The target was isopentenyl-diphosphate Delta-isomerase from Roseobacter denitrificans.

Target sequence: MTIMIPAWVNGTLTSVEKLEAHVKGLRHKAVSVFVLKGDAVLMQQRAMCKYHTPGLWTNTCCTHPEWDEAPEVCAIRRLDEELGVRGLIPQHRHHLEYRADVGGGLIEHEVVDVFVAEADETLVVLPNPDEVMAVEWVHFDDLVDQVAQHPDRYTPWLRIYLRDHAATIFGELALL

Starting minibinder sequence: QTLEELEQRFDRLVQKVRALAEEPEATEEQFARLHSELMQIYFDAARMPGFSGLKKRLKVANRAIWAGVRAVRAAQ

Predicted complex (target, then binder):
């Protein structure tokens, strides 16, 4: 199965095979989503079959847009595909770029649009076992403490979001 | 890095927060950068013995940062 993602090759945005982009460490577009219920964040544990960072915990959804896909459309589509989450309105909070070694000879170098979507207690979550092995609602201050105490359980990009971008992404929730 | 060095970083952060809170042209982006410094100290110190005392002070400084943000919003 070939998945193509938008990546920069010699400064030109190009459709590139997903694994190739990560092997070469190419700068590429990405989308990240945080679903909130009050002060709790919907966390996912990546399935063991994932190509990098298997079994690690991360924000609600981390994905790549398809060619010509708007970031907010991607956020809505992938919330459904990964988690069966529907009916939310993701709000754009931040645009950022990071580079991280994700193990196995792979590099994430992402230009990320970050979204927050608010939920209530009626939200249904039906994880797709091909992508997600577990979910958990974690209060933000507990999440910060857990990531600080056990960084090896969490994806590199989640650690970067909390360390460097929390005020912009979460606003006053980042009160601790 | 030692806990003493991290506490010195924290003391400098507190001075930056106080100074920024007194600036009439302070911006939310400036406070967001100070919040990032706070989080970096939190993450660097969290696994060191004696962190619980510093954690309490980090929470106080965090509230001061957000008081600054609210003051900036109210002035607009």
């Amino acid at each position: 199965m070939t998945i193509m993602i938008p990546a920069w090759v010699n400064g030109t945005l190009t459709s590139v095979e997903k694994l190739e982009a990560h092997v070469k460490g190419l700068r590429h577009k990405a989308v990240s989503v945080f679903v909130l219920k009050g002060d709790a964040v919907l966390m996912q544990q990546r399935a063991m079959c994932k190509y990098h960072t298997p079994g690690l915990w991360t924000n609600t959804c981390c994905t790549h847009p398809e060619w010509d896909e708007a970031p907010e459309v991607c956020a809505i589509r992938r919330l459904d595909e990964e988690l069966g989450v529907r009916g939310l309105i993701p709000q754009h909070r931040h645009h950022l770029e990071y580079r991280a070694d994700v193990g196995g000879g792979l590099i994430e170098h992402e230009v990320v649009d970050v979204f927050v979507a608010e939920a209530d207690e009626t939200l249904v979550v039906l994880p797709n076992p091909d992508e997600v092995m577990a979910v958990e609602w974690v209060h933000f201050d507990d999440l910060v403490d857990q990531v600080a105490q056990h960084p090896d359980r969490y994806t590199p990009w989640l650690r970067i979001y909390l360390r460097d971008h929390a005020a912009t992404i979460f606003g006053e929730l980042a009160l601790l | 890095q030692t806990l003493e060095e991290l506490e010195q970083r924290f003391d400098r952060l507190v001075q930056k927060v106080r100074a920024l809170a007194e600036e009439p042209e302070a911006t939310e982006e400036q406070f967001a950068r100070l919040h990032s410094e706070l989080m970096q100290i939190y993450f660097d110190a969290a696994r060191m013995p004696g962190f619980s005392g510093l954690k309490k002070r980090l929470k106080v400084a965090n509230r001061a940062i957000w008081a600054g943000v609210r003051a900036v919003r109210a002035a607009q």

Every structure and binding effect here was computed from a modelled interface, not measured.

Introducing F31->Y and A46->G into the binder left predicted binding about the same, so the starting design remained the incumbent. Position 31, on helix 2, made no steady contact as either residue. A46, further along that helix, had rested against the target's A148 and made a backbone hydrogen bond to its Q149. Glycine only grazed both, a loss apparently tolerated in this pairing.

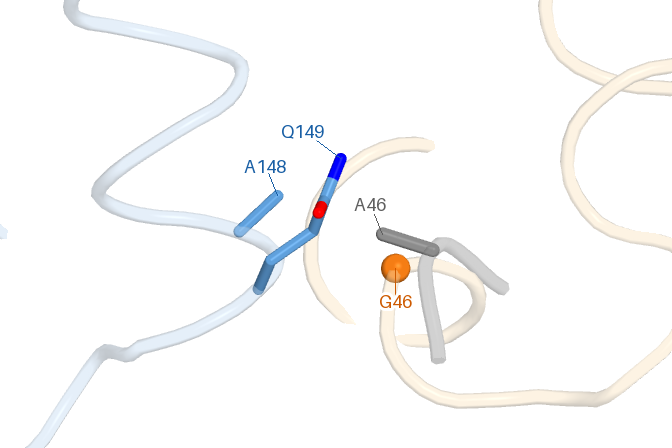
A46->G near target A148 and Q149, with the old side chain gray, the new one orange and target residues blue. Each close-up shows one of several predicted models, with close polar atoms joined by dashes; the text follows the consensus of the predictions, so the two can differ.

Given E7->M and L58->M, predicted binding rose, and this variant became the incumbent. Position 7, on helix 1, stayed off the interface, while M58 on helix 3 brushed the target's terminal L176, which leucine had not. Binder L38 and K59 also gained contact with L176, and N62 hydrogen-bonded to its backbone. Better enclosure of that hydrophobic residue may explain the gain, though neither substitution was tested alone.

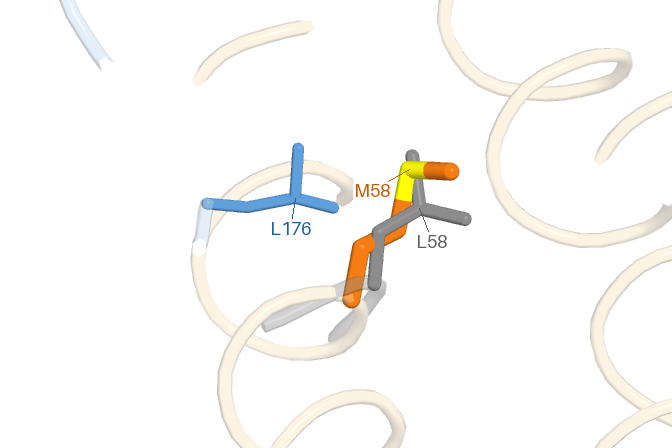
L58->M beside target L176.

Next came Y42->F with R70->L, which worsened computed binding. On helix 2, F42 kept the tyrosine's contacts with target V144 and A148 but lost D145 and L176. On helix 3, L70 could not replace the arginine's salt bridge to target E172. Both substitutions removed a polar group facing an acid, so either could have been responsible.

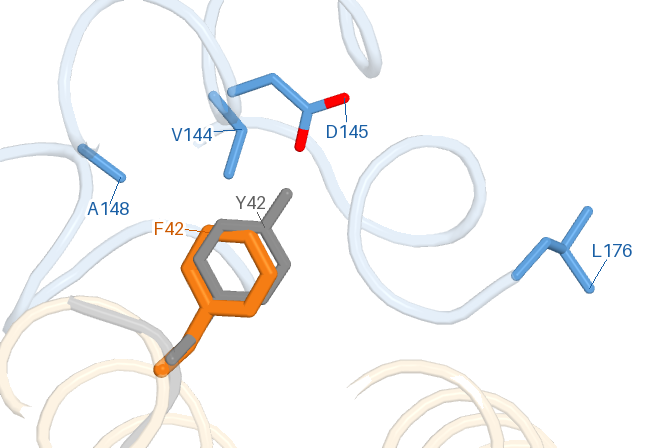
Y42->F with target V144, D145, A148 and L176.

For N62->H with R73->K, the predicted affinity was down. N62, on helix 3, had hydrogen-bonded to the backbone of target A174 and L176; histidine lay against L175 and L176 without those bonds. K73 kept its positive charge but lost the salt bridge to target E172, perhaps because lysine has less reach than arginine.

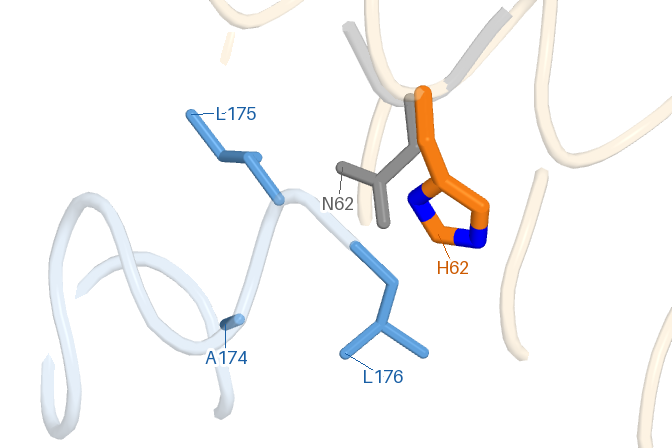
N62->H with target A174, L175 and L176.

With A46->G and R47->G, the modelled complex seemed far more loosely bound. G46 lost the backbone bond to target Q149, and G47, in the loop after helix 2, lost the arginine's contact with the same residue. Since A46->G had been tolerated earlier, suspicion fell on losing R47, or on two adjacent glycines loosening the end of the helix.

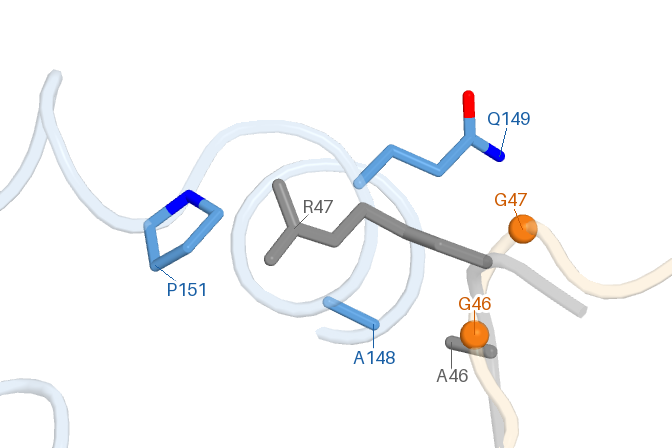
R47->G and A46->G near target A148, Q149 and P151.

The F43->P and A46->T variant showed a large predicted loss relative to the incumbent. F43 had sat among target V147, A148, L162 and R163. The variant could not be placed reliably, so its contacts were unknown, but proline would be expected both to vacate that patch and to distort helix 2.

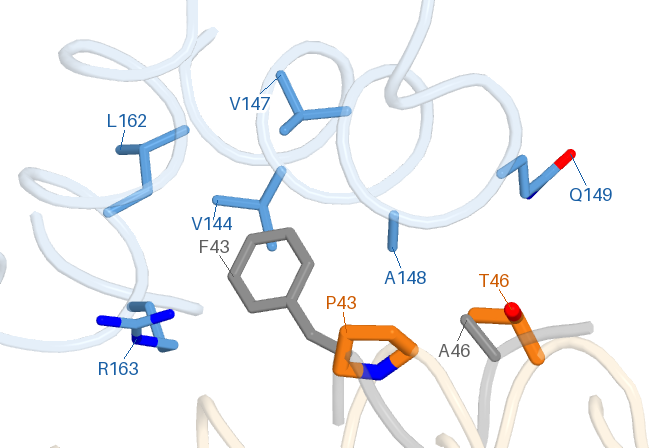
F43->P and A46->T with target V144, V147, A148, Q149, L162 and R163.

When Q40->M and F43->Y were introduced, predicted binding weakened sharply. M40, on helix 2, still lay against target R163 but lost the glutamine's hydrogen bond to D164. Y43 kept the phenylalanine's partners and added target V144. Its hydroxyl may have suited this largely nonpolar patch poorly, but the contacts alone did not explain so large a drop.

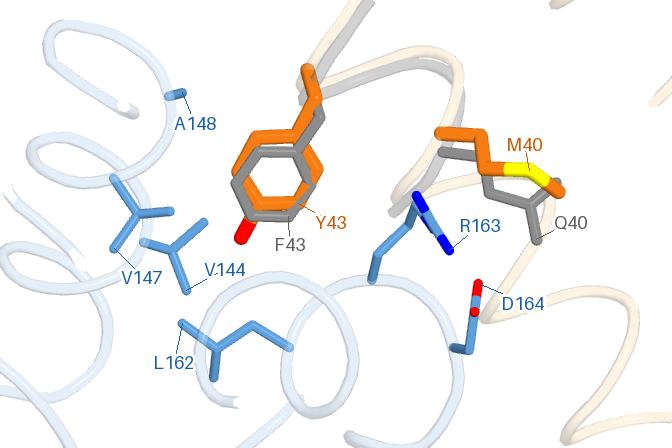
F43->Y and Q40->M with target V144, V147, A148, L162, R163 and D164.

Computed binding also dropped steeply given Q40->Y and F43->Q, and no trustworthy pose emerged. The pair put a bulky ring where glutamine had bonded to target D164, and a polar amide where phenylalanine had covered hydrophobic side chains. Either mismatch could plausibly have disrupted docking.

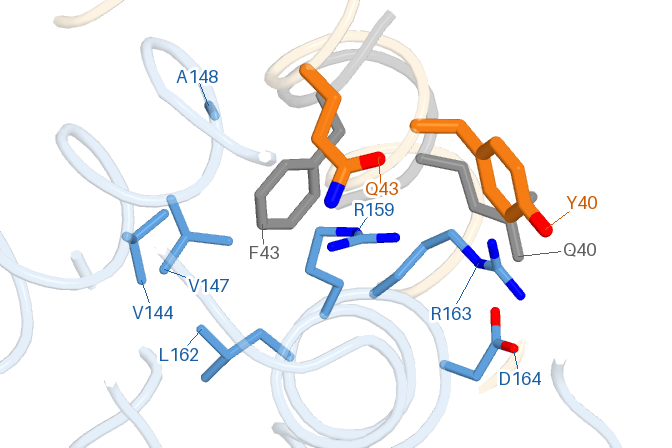
F43->Q and Q40->Y with target V144, V147, A148, R159, L162, R163 and D164.

Then came A32->V with S36->D, both on helix 2, which improved predicted binding and gave a new incumbent. V32 settled against target A167, which alanine had only skimmed. D36 gave up the serine's hydrogen bond to the backbone of target D164 and lay loosely along R163 to A167, while binder M39 gained contact with A166. The larger hydrophobic side chain at 32 offered one explanation; the contacts showed no clear benefit from the aspartate itself.

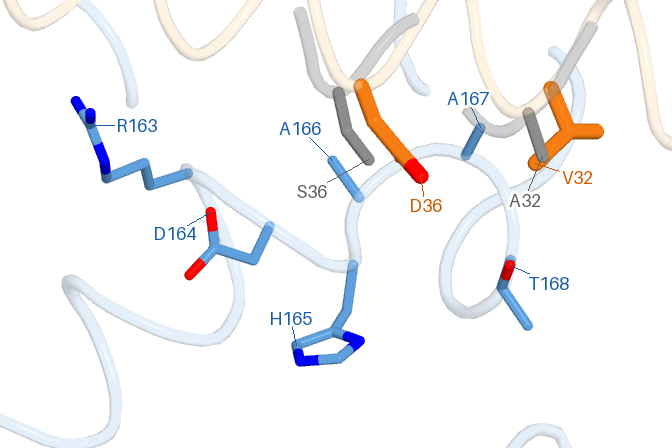
S36->D and A32->V along target R163 to T168.

The affinity prediction for K59->L with R70->K pointed down. L59, on helix 3, touched target L176 as lysine had. K70 kept the salt bridge to target E172 but not the arginine's additional packing against it, and binder N62 lost both its hydrogen bonds to the target backbone. Preserving the charge at 70 was not enough in this combination.

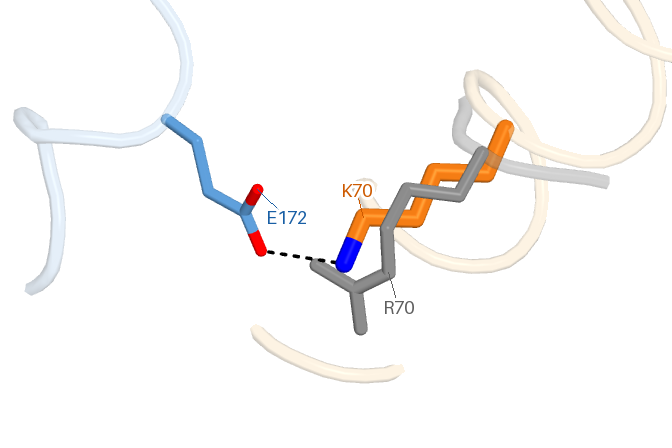
R70->K beside target E172.

With V32->F and N62->T, the modelled complex seemed about as tightly bound, and the incumbent stood. F32 reached target T168 as well as A167. T62 kept the bond to the target's A174 backbone but lost the one to L176, and binder R73 lost its salt bridge. Added nonpolar contact may have offset the polar losses.

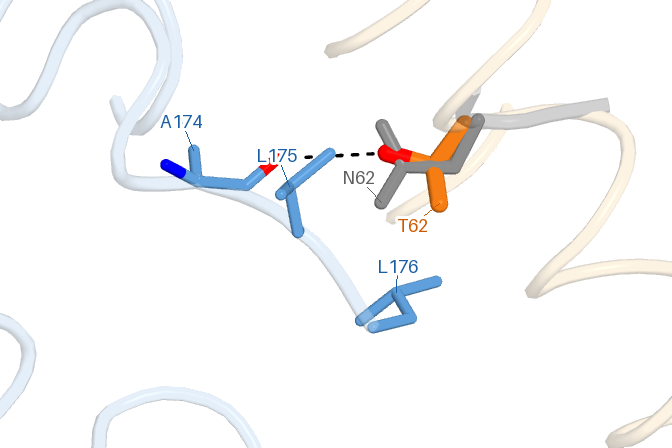
N62->T with target A174, L175 and L176.

Pairing D36->S with R47->G gave a predicted loss against the incumbent. The restored serine regained its bond to the backbone of target D164. G47, however, abandoned target A148, Q149 and P151, and binder A46 lost its bond to Q149. This again implicated R47, without isolating it from position 36.

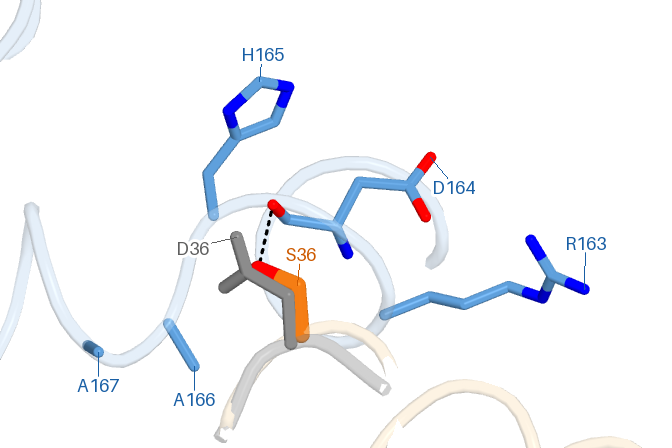
D36->S along target R163 to A167.

Introducing D36->Q and R47->Y weakened predicted binding greatly. Q36 leaned on target D164, but Y47 found no steady partner, and the bond from binder A46 to target Q149 disappeared again. Bulk alone apparently could not stand in for the long, flexible arginine, although the glutamine may have shared the blame.

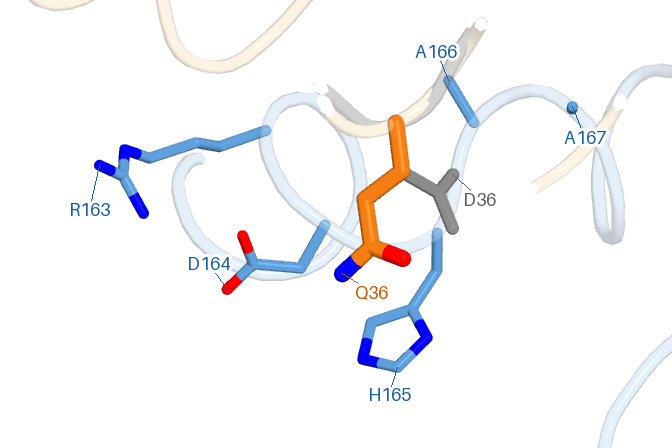
D36->Q along target R163 to A167.

Given M58->F and R70->Q, computed binding fell. F58 lost the methionine's light touch on target L176, and binder L38, M39 and Y42 lost that residue too. Neutral Q70 only grazed target E172, with no salt bridge. Both the enclosure of L176 and the charge pairing had thus been eroded.

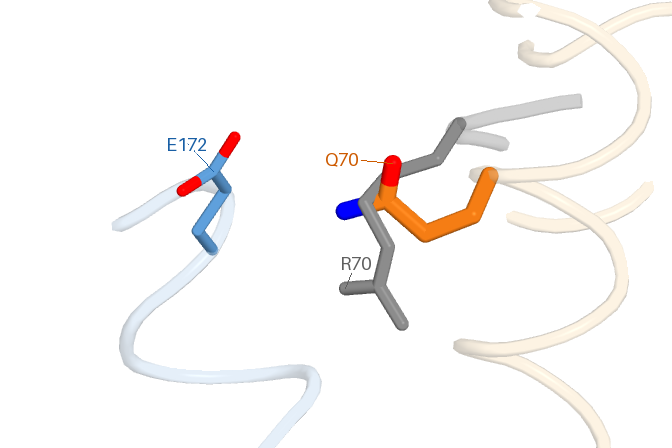
R70->Q beside target E172.

Next was F43->V with R73->A, which made predicted binding far worse. Valine retained only target R163, losing V144, V147, A148 and L162, and A73 could not bridge to E172. Valine was presumably too small to fill the phenylalanine's site, though the missing charge could also have contributed.

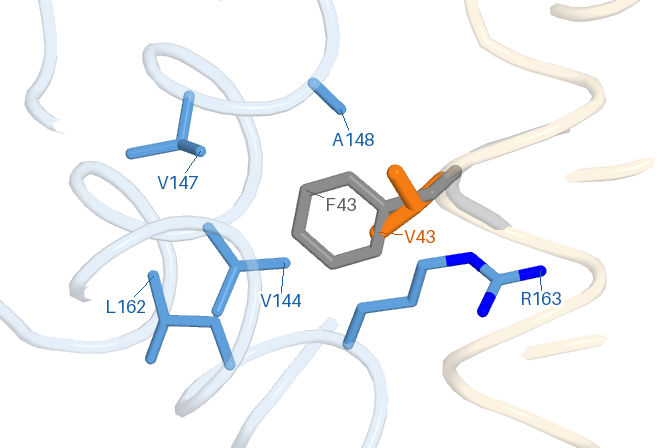
F43->V with target V144, V147, A148, L162 and R163.

For D44->E with A46->G, the computed affinity was down. D44, on helix 2, had formed a salt bridge with target R163, whereas the longer glutamate made no steady contact. G46 again only skimmed target A148 and Q149. Its earlier tolerance suggested that the misplaced carboxylate mattered, though the background now differed.

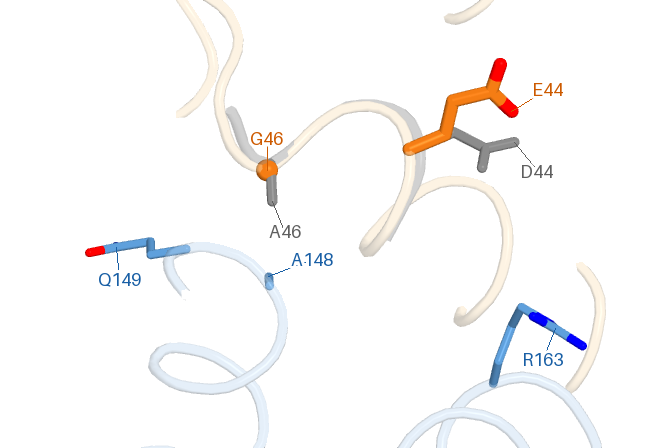
A46->G and D44->E with target A148, Q149 and R163.

The best design overall carried E7->M, A32->V, S36->D and L58->M. It was predicted to bind far better than the start, with a confidently modelled interface.

Final sequence: QTLEELMQRFDRLVQKVRALAEEPEATEEQFVRLHDELMQIYFDAARMPGFSGLKKRMKVANRAIWAGVRAVRAAQ

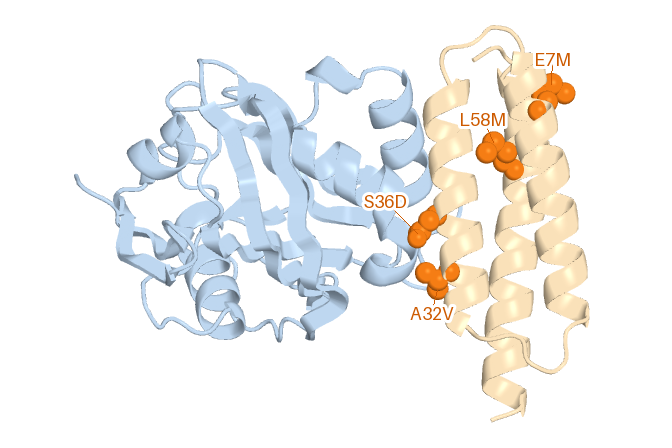
The final complex, with the target pale blue, the binder pale orange and side chains that differ from the start as orange spheres.

Taken together, the predictions favored a hydrophobic center on binder helix 2, with F43 against target V144, V147, A148 and L162, Y42 also bonding to D145, and a nonpolar residue at 32 against A167. They favored enclosing target L176 with binder L38, M39, Y42 and K59, with M58 nearby and a small hydrogen-bonding side chain at 62. Around the edge, they favored binder Q40 facing target D164, D44 paired with R163, R47 lying along Q149 and P151, and arginines at 70 and 73 facing E172. Because substitutions came in pairs, these individual preferences remained inferences. The predictions argued most strongly against replacing F43 or R47, and against assuming that a side chain of the same charge would preserve a salt bridge.